# Mutational analysis of a minibinder against a MaoC-like domain-containing protein

The target is a MaoC-like domain-containing protein.

Target sequence: MSTIDVPALTTRIGGEIGVSDWFQITQERVDAFADATLDHQWIHQAGPGADAGPFGGPIAHGYLTLSLLPHLMEGLPPLVENRRLAVNYGLDRVRFISPVRVGSRVRARAVLAGVEPIEGGVQVKIAVTVEVEESPRPAAVVETLTRLYG

Starting binder sequence: GLSAEAKAKIEKAVKEGQKRAERIAKAWGLKLDDGLKDELYNKMLEAMEKAYKKYGAKVKNLPDLFMGAALNVIKDVFKEKDPNFDFWEAWNKQ

Folding the sequences together gives this model.
Amino acid sequence: MSTIDVPALTTRIGGEIGVSDWFQITQERVDAFADATLDHQWIHQAGPGADAGPFGGPIAHGYLTLSLLPHLMEGLPPLVENRRLAVNYGLDRVRFISPVRVGSRVRARAVLAGVEPIEGGVQVKIAVTVEVEESPRPAAVVETLTRLYG
Amino acid sequence: GLSAEAKAKIEKAVKEGQKRAERIAKAWGLKLDDGLKDELYNKMLEAMEKAYKKYGAKVKNLPDLFMGAALNVIKDVFKEKDPNFDFWEAWNKQ
């Protein structure tokens, strides 16, 4: 039997879990991601092509921004006390809303969007907005599914 | 002046840029009439010649330089035609 208080967690649906610190996306990180994923499109590369292009410089891969979520959300207040395991189960929705210029800072704003009991724990849906410093448009909106076991 | 070889590379790149403009216009729902096509051609040619003179000797991949210039032209021209045009949205839909 899970020790997670599902009714109490359910009352928090719609509430903000927290906002991460700002994180700067560097060209070095983008280059490493390009190497790891074999996505070497010119729009991600430093150089005259990206500088002459429609974004005024290189941009981060959308999937890099998505892949940073575990790190960004690491410092947020935990949803439950004394959990033993948290598993990234999946994503319900991802939209890449606006480009992220290399050098920009991003952060995650997380809202509890859903709670579903499961065997031994709970599955939570978290609505994450990836914000870009000094920009009115988010980099991405993401619905994450995380399984928490007590 | 530009060499005959450079002019040929730029002419090829303008054709590729116009193909890209057709896809982006279709994705946004913007009509690409002959007048607009002519404007794109002339502005892409000018932008690519300028980019080549400024960066041509320094770049590893001329097609990327030219496509960047073409996309910048597309962004500016389509925004002028339709003030609601959103380049990022159209780019993602093409």

The structures and binding effects described here, however plausible, are computed rather than measured.

## 1. Gly68Ala/Trp88Phe

In the starting binder, Gly68 in helix 3 only grazes the target, while Trp88 in helix 4 contacts target Phe55, Ile59, Ser98 and Pro99 and hydrogen-bonds to the backbone of target Phe96 and Ile97. Predicted affinity increases greatly, and this mutant becomes the current lead.

Ala68 rests against target Trp42 and Gly49, and Phe88 covers target Phe55 and Phe96 through Pro99 without the hydrogen bonds. Alanine may fill a small gap and steady its helix, but neither mutation can be credited alone.

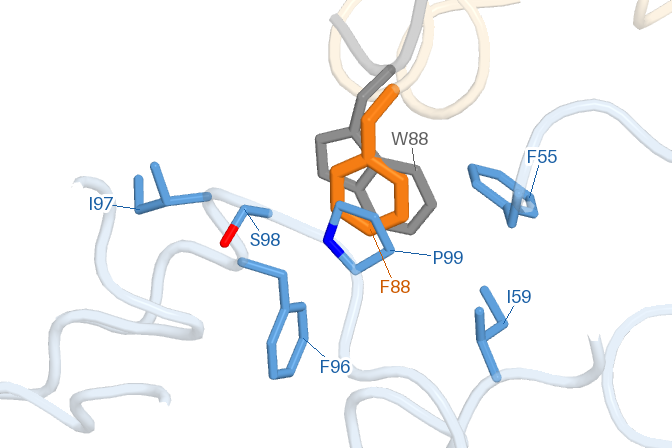
Trp88Phe beside target Phe55, Ile59 and Phe96 through Pro99, with the old side chain gray, the new one orange and target residues blue. Each close-up shows one of several predicted models, with close polar atoms joined by dashes; some don't hold up in repeat predictions, and the text doesn't count them.

## 2. Met67Glu/Asn92Gln

In the current lead, Met67 in helix 3 and Asn92 in helix 4 only brush target Trp42 and Phe96, respectively. The mutations are predicted to strengthen binding, and both are carried forward.

Glu67 lies against target Trp42 and hydrogen-bonds to it, while the longer amide of Gln92 bonds to the target Phe96 backbone. Either bond could outweigh the loss of one between binder Lys75 and the target Pro54 backbone.

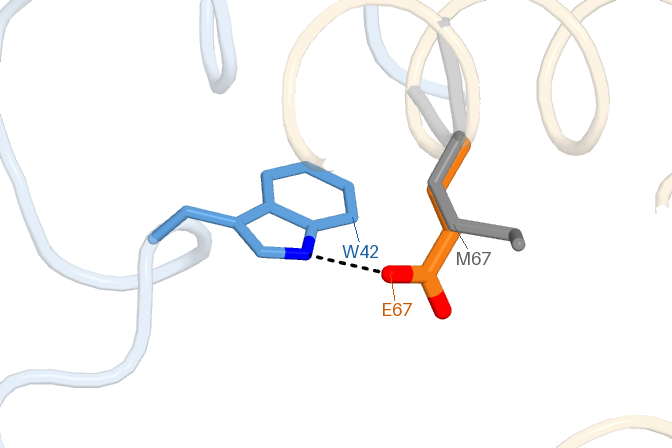
Met67Glu beside target Trp42.

## 3. Phe87Ile/Gln92Arg

Binder Phe87 in helix 4 contacts target Pro54 and Phe55, and Gln92 bonds to the target Phe96 backbone. Predicted affinity decreases.

Ile87 reaches only target Pro54, and Arg92 touches target Phe96 without the hydrogen bond. Either loss could be responsible.

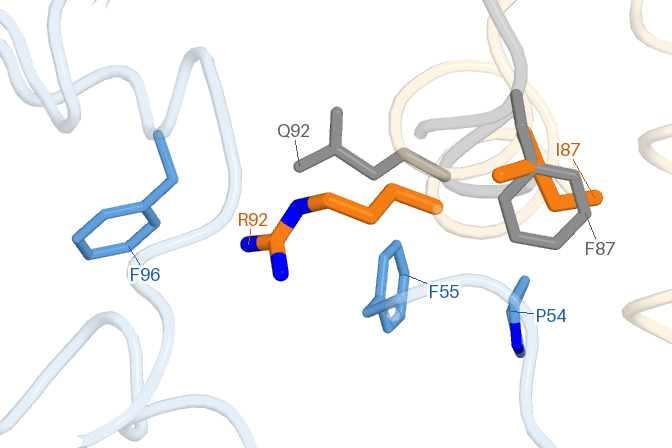
Phe87Ile/Gln92Arg with target Pro54, Phe55 and Phe96.

## 4. Gln92Ile

This mutation replaces only the binder amide that bonds to the target Phe96 backbone. Predicted binding is reduced.

Ile92 makes marginal contact there, and its side chain cannot hydrogen-bond, suggesting that this stretch of backbone prefers a polar partner.

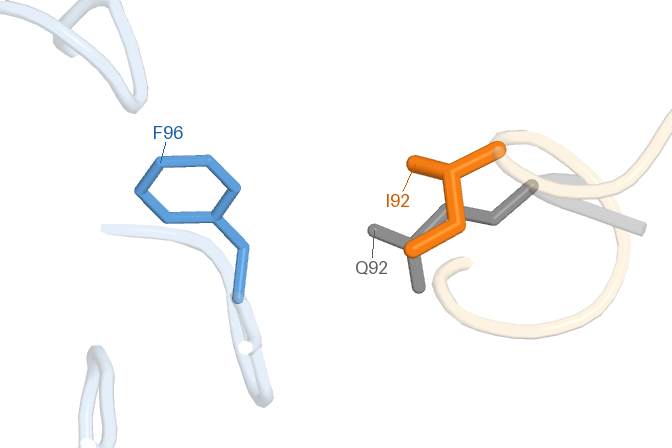
Gln92Ile beside target Phe96.

## 5. Lys75Glu/Phe88Ile

Binder Lys75 in helix 3 leans on target Pro54, while Phe88 sits against target Phe55 and Ile97 through Pro99. The pair is predicted to weaken binding severely.

The mutant cannot be placed reliably on the target, so contacts offer no explanation.

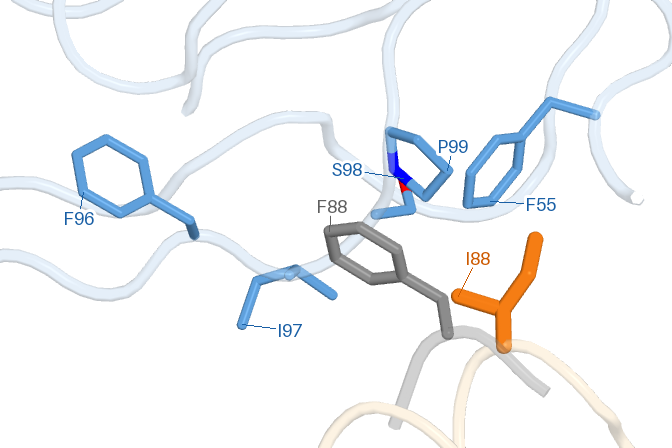
Phe88Ile with target Phe55 and Phe96 through Pro99.

## 6. Trp91Ile

Binder Trp91 in helix 4 spans target Ile43 and Phe55. With isoleucine here, predicted affinity decreases.

Ile91 loses target Ile43 and only skims target Phe55, probably because it is too short to bridge these hydrophobic side chains.

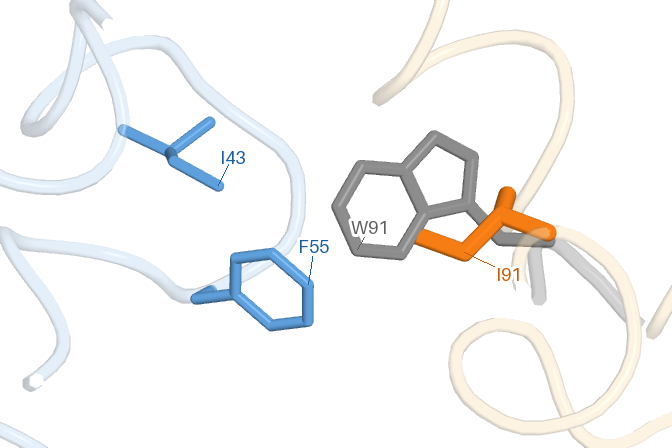
Trp91Ile with target Ile43 and Phe55.

## 7. Asn72Asp

Binder Asn72 in helix 3 lies against target Gly53 and Pro54. Predicted binding is essentially unchanged, and the current lead keeps asparagine.

Asp72 makes the same contacts, so shape may matter more than charge beside this loop.

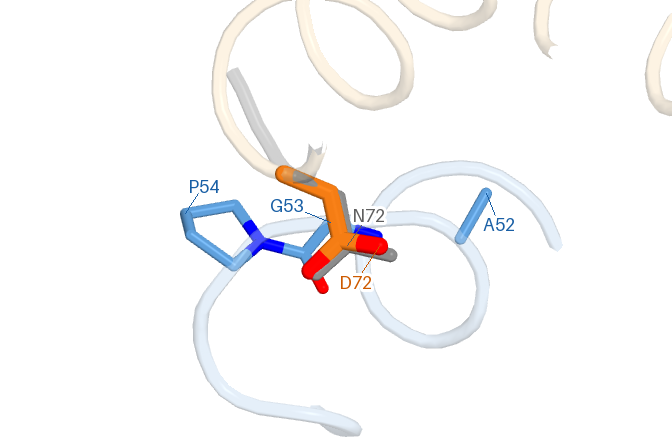
Asn72Asp with target Ala52, Gly53 and Pro54.

## 8. Tyr55Trp/Gln92Ile

Binder Tyr55 in helix 2 rests on target Pro48, and Gln92 supplies the bond to target Phe96. This combination is predicted to weaken binding.

Trp55 keeps the proline contact, while Ile92 again loses the bond. Because Gln92Ile is unfavorable by itself, the larger ring need not be at fault.

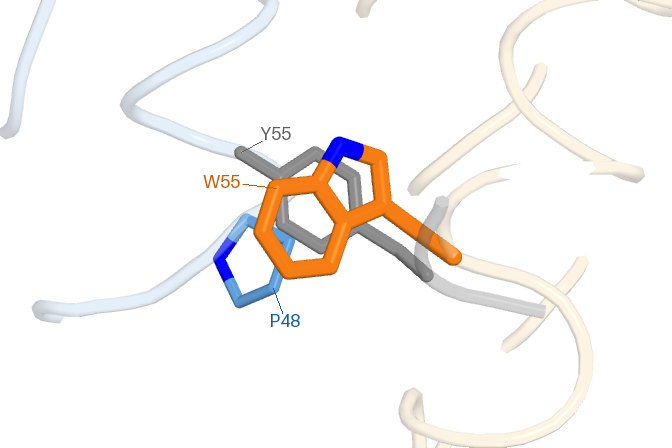
Tyr55Trp beside target Pro48.

## 9. Asp86Lys/Trp91Tyr

Asp86, in a binder loop, forms a salt bridge with target Arg137, and Trp91 contacts target Ile43 and Phe55. Predicted binding is reduced.

Lys86 puts a positive charge near the arginine, and Tyr91 only grazes target Ile43. Repulsion and reduced hydrophobic coverage may both contribute.

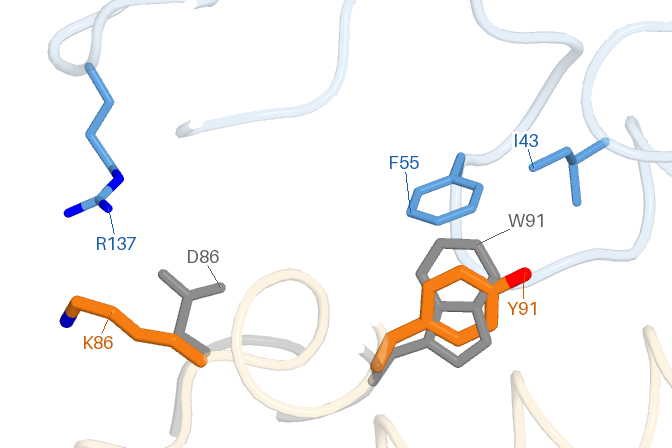
Asp86Lys/Trp91Tyr with target Ile43, Phe55 and Arg137.

## 10. Ala68Leu/Phe88Tyr

Binder Ala68 nestles against target Trp42, Gly49 and Ala52, while Phe88 meets target Phe55 and Ile97 through Pro99. Predicted affinity decreases sharply.

Tyr88 preserves the ring's contacts, and Leu68 still touches target Trp42 and Gly49. However, binder Asp64 and Leu65 lose contact with target Trp42 and Pro48, respectively, and Glu67 loses its hydrogen bond. Leucine may push helix 3 away, although the added hydroxyl could also matter.

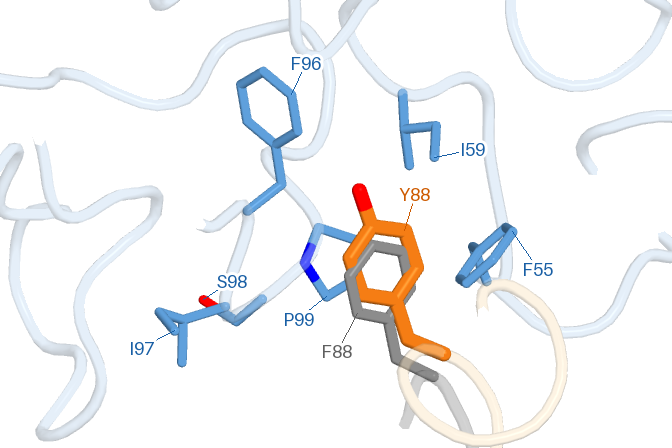
Phe88Tyr with target Phe55, Ile59 and Phe96 through Pro99.

## 11. Phe87Val

The ring of binder Phe87 touches both target Pro54 and Phe55. Substituting valine is predicted to weaken binding.

Like isoleucine earlier, Val87 retains only the proline contact. Reaching target Phe55 seems to require a larger, perhaps aromatic, side chain.

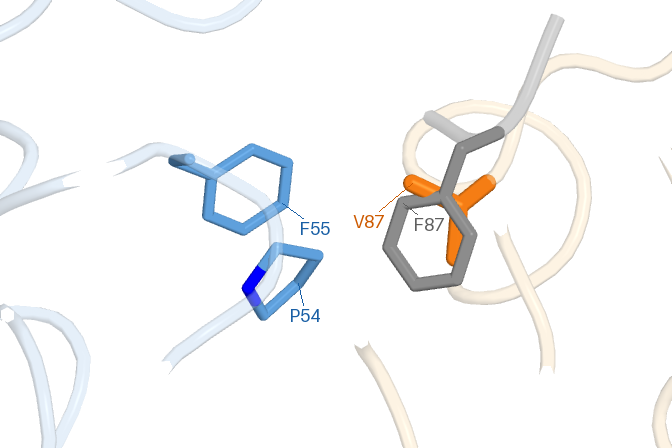
Phe87Val with target Pro54 and Phe55.

## 12. Tyr55Met/Lys75Met

Binder Tyr55 and Lys75 rest on target Pro48 and Pro54, respectively. Predicted binding is greatly reduced.

Both methionines keep these contacts, but binder Leu65, Ala68 and Asn72 each lose packing, even as Asn72 gains a hydrogen bond to the target Ala52 backbone. Helix 3 may shift, though the contacts do not show which mutation is responsible.

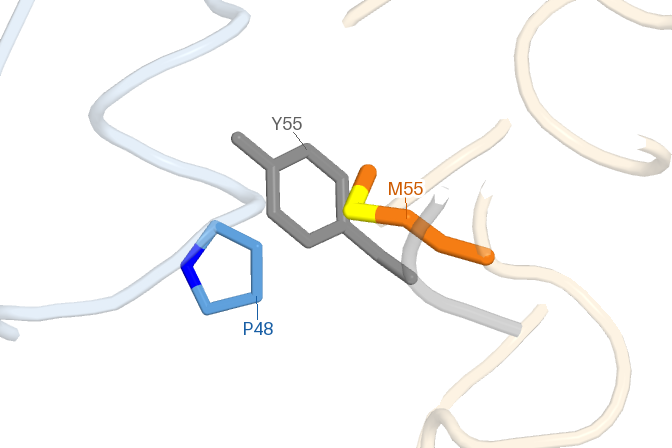
Tyr55Met beside target Pro48.

## 13. Val59Ile/Ala68Met

Val59, in a binder loop, touches target Pro48, and Ala68 fits against target Trp42, Gly49 and Ala52. Predicted affinity decreases steeply.

Ile59 only brushes target Gly49, Met68 meets target Gly49 and Gly53, and binder Glu67 loses its hold on target Trp42. The resemblance to the Leu68 mutant suggests crowding at position 68, though neither mutant isolates it.

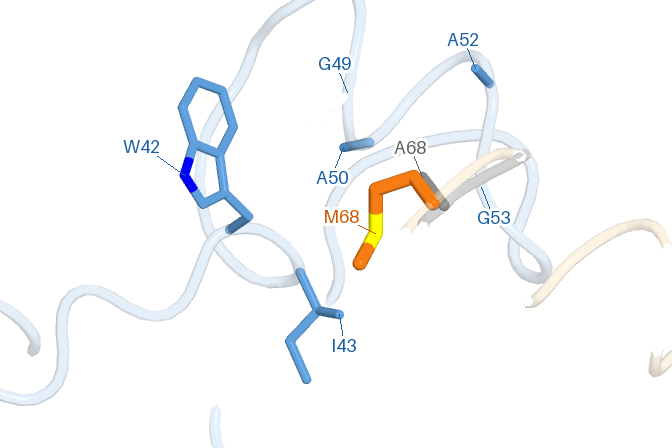
Ala68Met with target residues including Trp42, Gly49, Ala52 and Gly53.

## 14. Asp86Gln/Trp91Met

Binder Asp86 pairs with target Arg137, while Trp91 covers target Ile43 and Phe55. These mutations are predicted to weaken binding greatly.

Neither new residue keeps a consistent contact with the target. A neutral amide cannot form the salt bridge, and flexible methionine is probably a poor substitute for a broad ring.

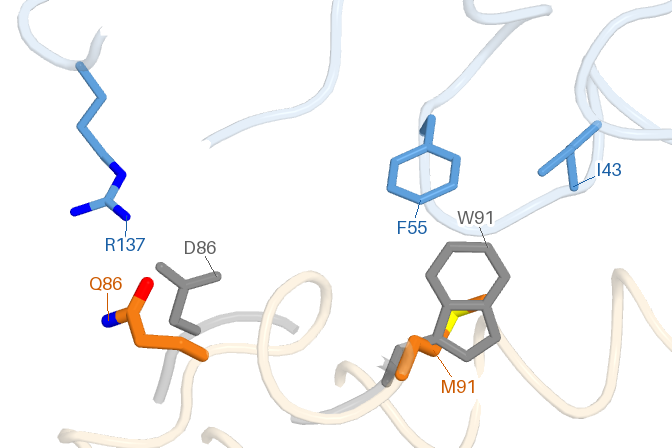
Asp86Gln/Trp91Met with target Ile43, Phe55 and Arg137.

## 15. Ala69Val

Binder Ala69 in helix 3 makes only glancing contact with target Ala52. Predicted binding is improved, and this mutant becomes the current lead.

Val69 remains just as peripheral, and binder Ala68 loses its packing against target Ala52. The contacts do not explain the gain.

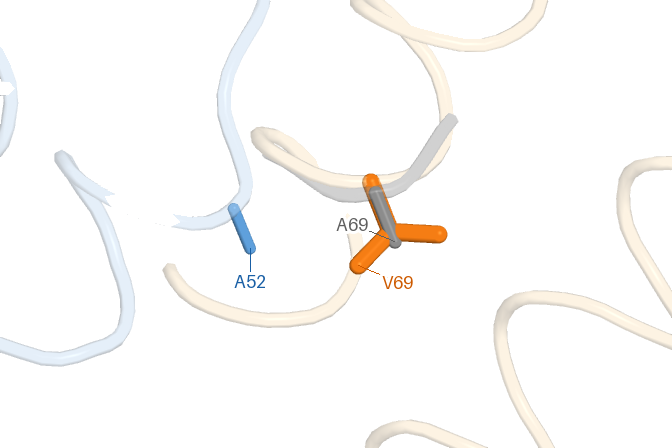
Ala69Val beside target Ala52.

## 16. Leu71Glu/Phe88Ala

Binder Leu71 in helix 3 bridges target Trp42 and Pro54, and Phe88 covers target Phe55 and Ile97 through Pro99. Predicted affinity decreases by a wide margin.

Glu71 keeps only target Pro54, Ala88 keeps only target Pro99, and binder Gln92 loses its backbone bond. Removing hydrophobic surface from both helices is the likely cause.

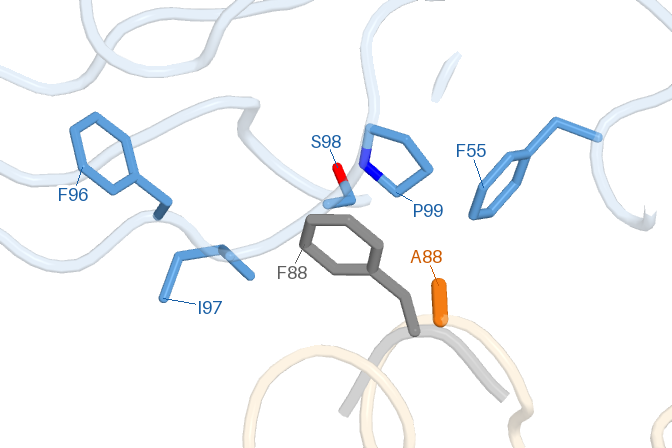
Phe88Ala with target Phe55 and Phe96 through Pro99.

## Final design and interface preferences

Mutant 15 is the best design overall. It carries Gly68Ala/Trp88Phe, Met67Glu/Asn92Gln and Ala69Val. Its predicted binding is greatly improved over the start, and its interface is modelled with confidence.

Final binder sequence: GLSAEAKAKIEKAVKEGQKRAERIAKAWGLKLDDGLKDELYNKMLEAMEKAYKKYGAKVKNLPDLFEAVALNVIKDVFKEKDPNFDFFEAWQKQ

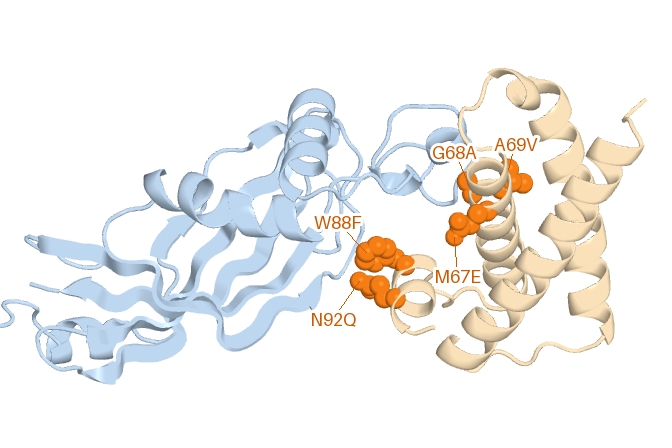
The final complex, with the target pale blue, the binder pale orange and side chains that differ from the start as orange spheres.

The predictions favor a largely hydrophobic face built from binder helices 3 and 4. On helix 4, aromatic Phe87, Phe88 and Trp91 surround target Phe55 and extend to target Ile43, Pro54 and Ile97 through Pro99. On helix 3, small Ala68 and hydrophobic Leu71 meet target Trp42, valine is preferred to alanine at 69, and position 72 accepts asparagine or aspartate. Binder Tyr55, Val59 and Leu65 cover target Pro48, and Lys75 rests on target Pro54.

The favored polar partners are Glu67 for target Trp42, Gln92 for the target Phe96 backbone and Asp86 for target Arg137.

Single mutants argue against smaller aliphatic residues at binder positions 87 and 91 and a nonpolar one at 92. Less directly, double mutants suggest avoiding bulk at 68, charge at 71, loss of the acid at 86 and loss of the ring at 88.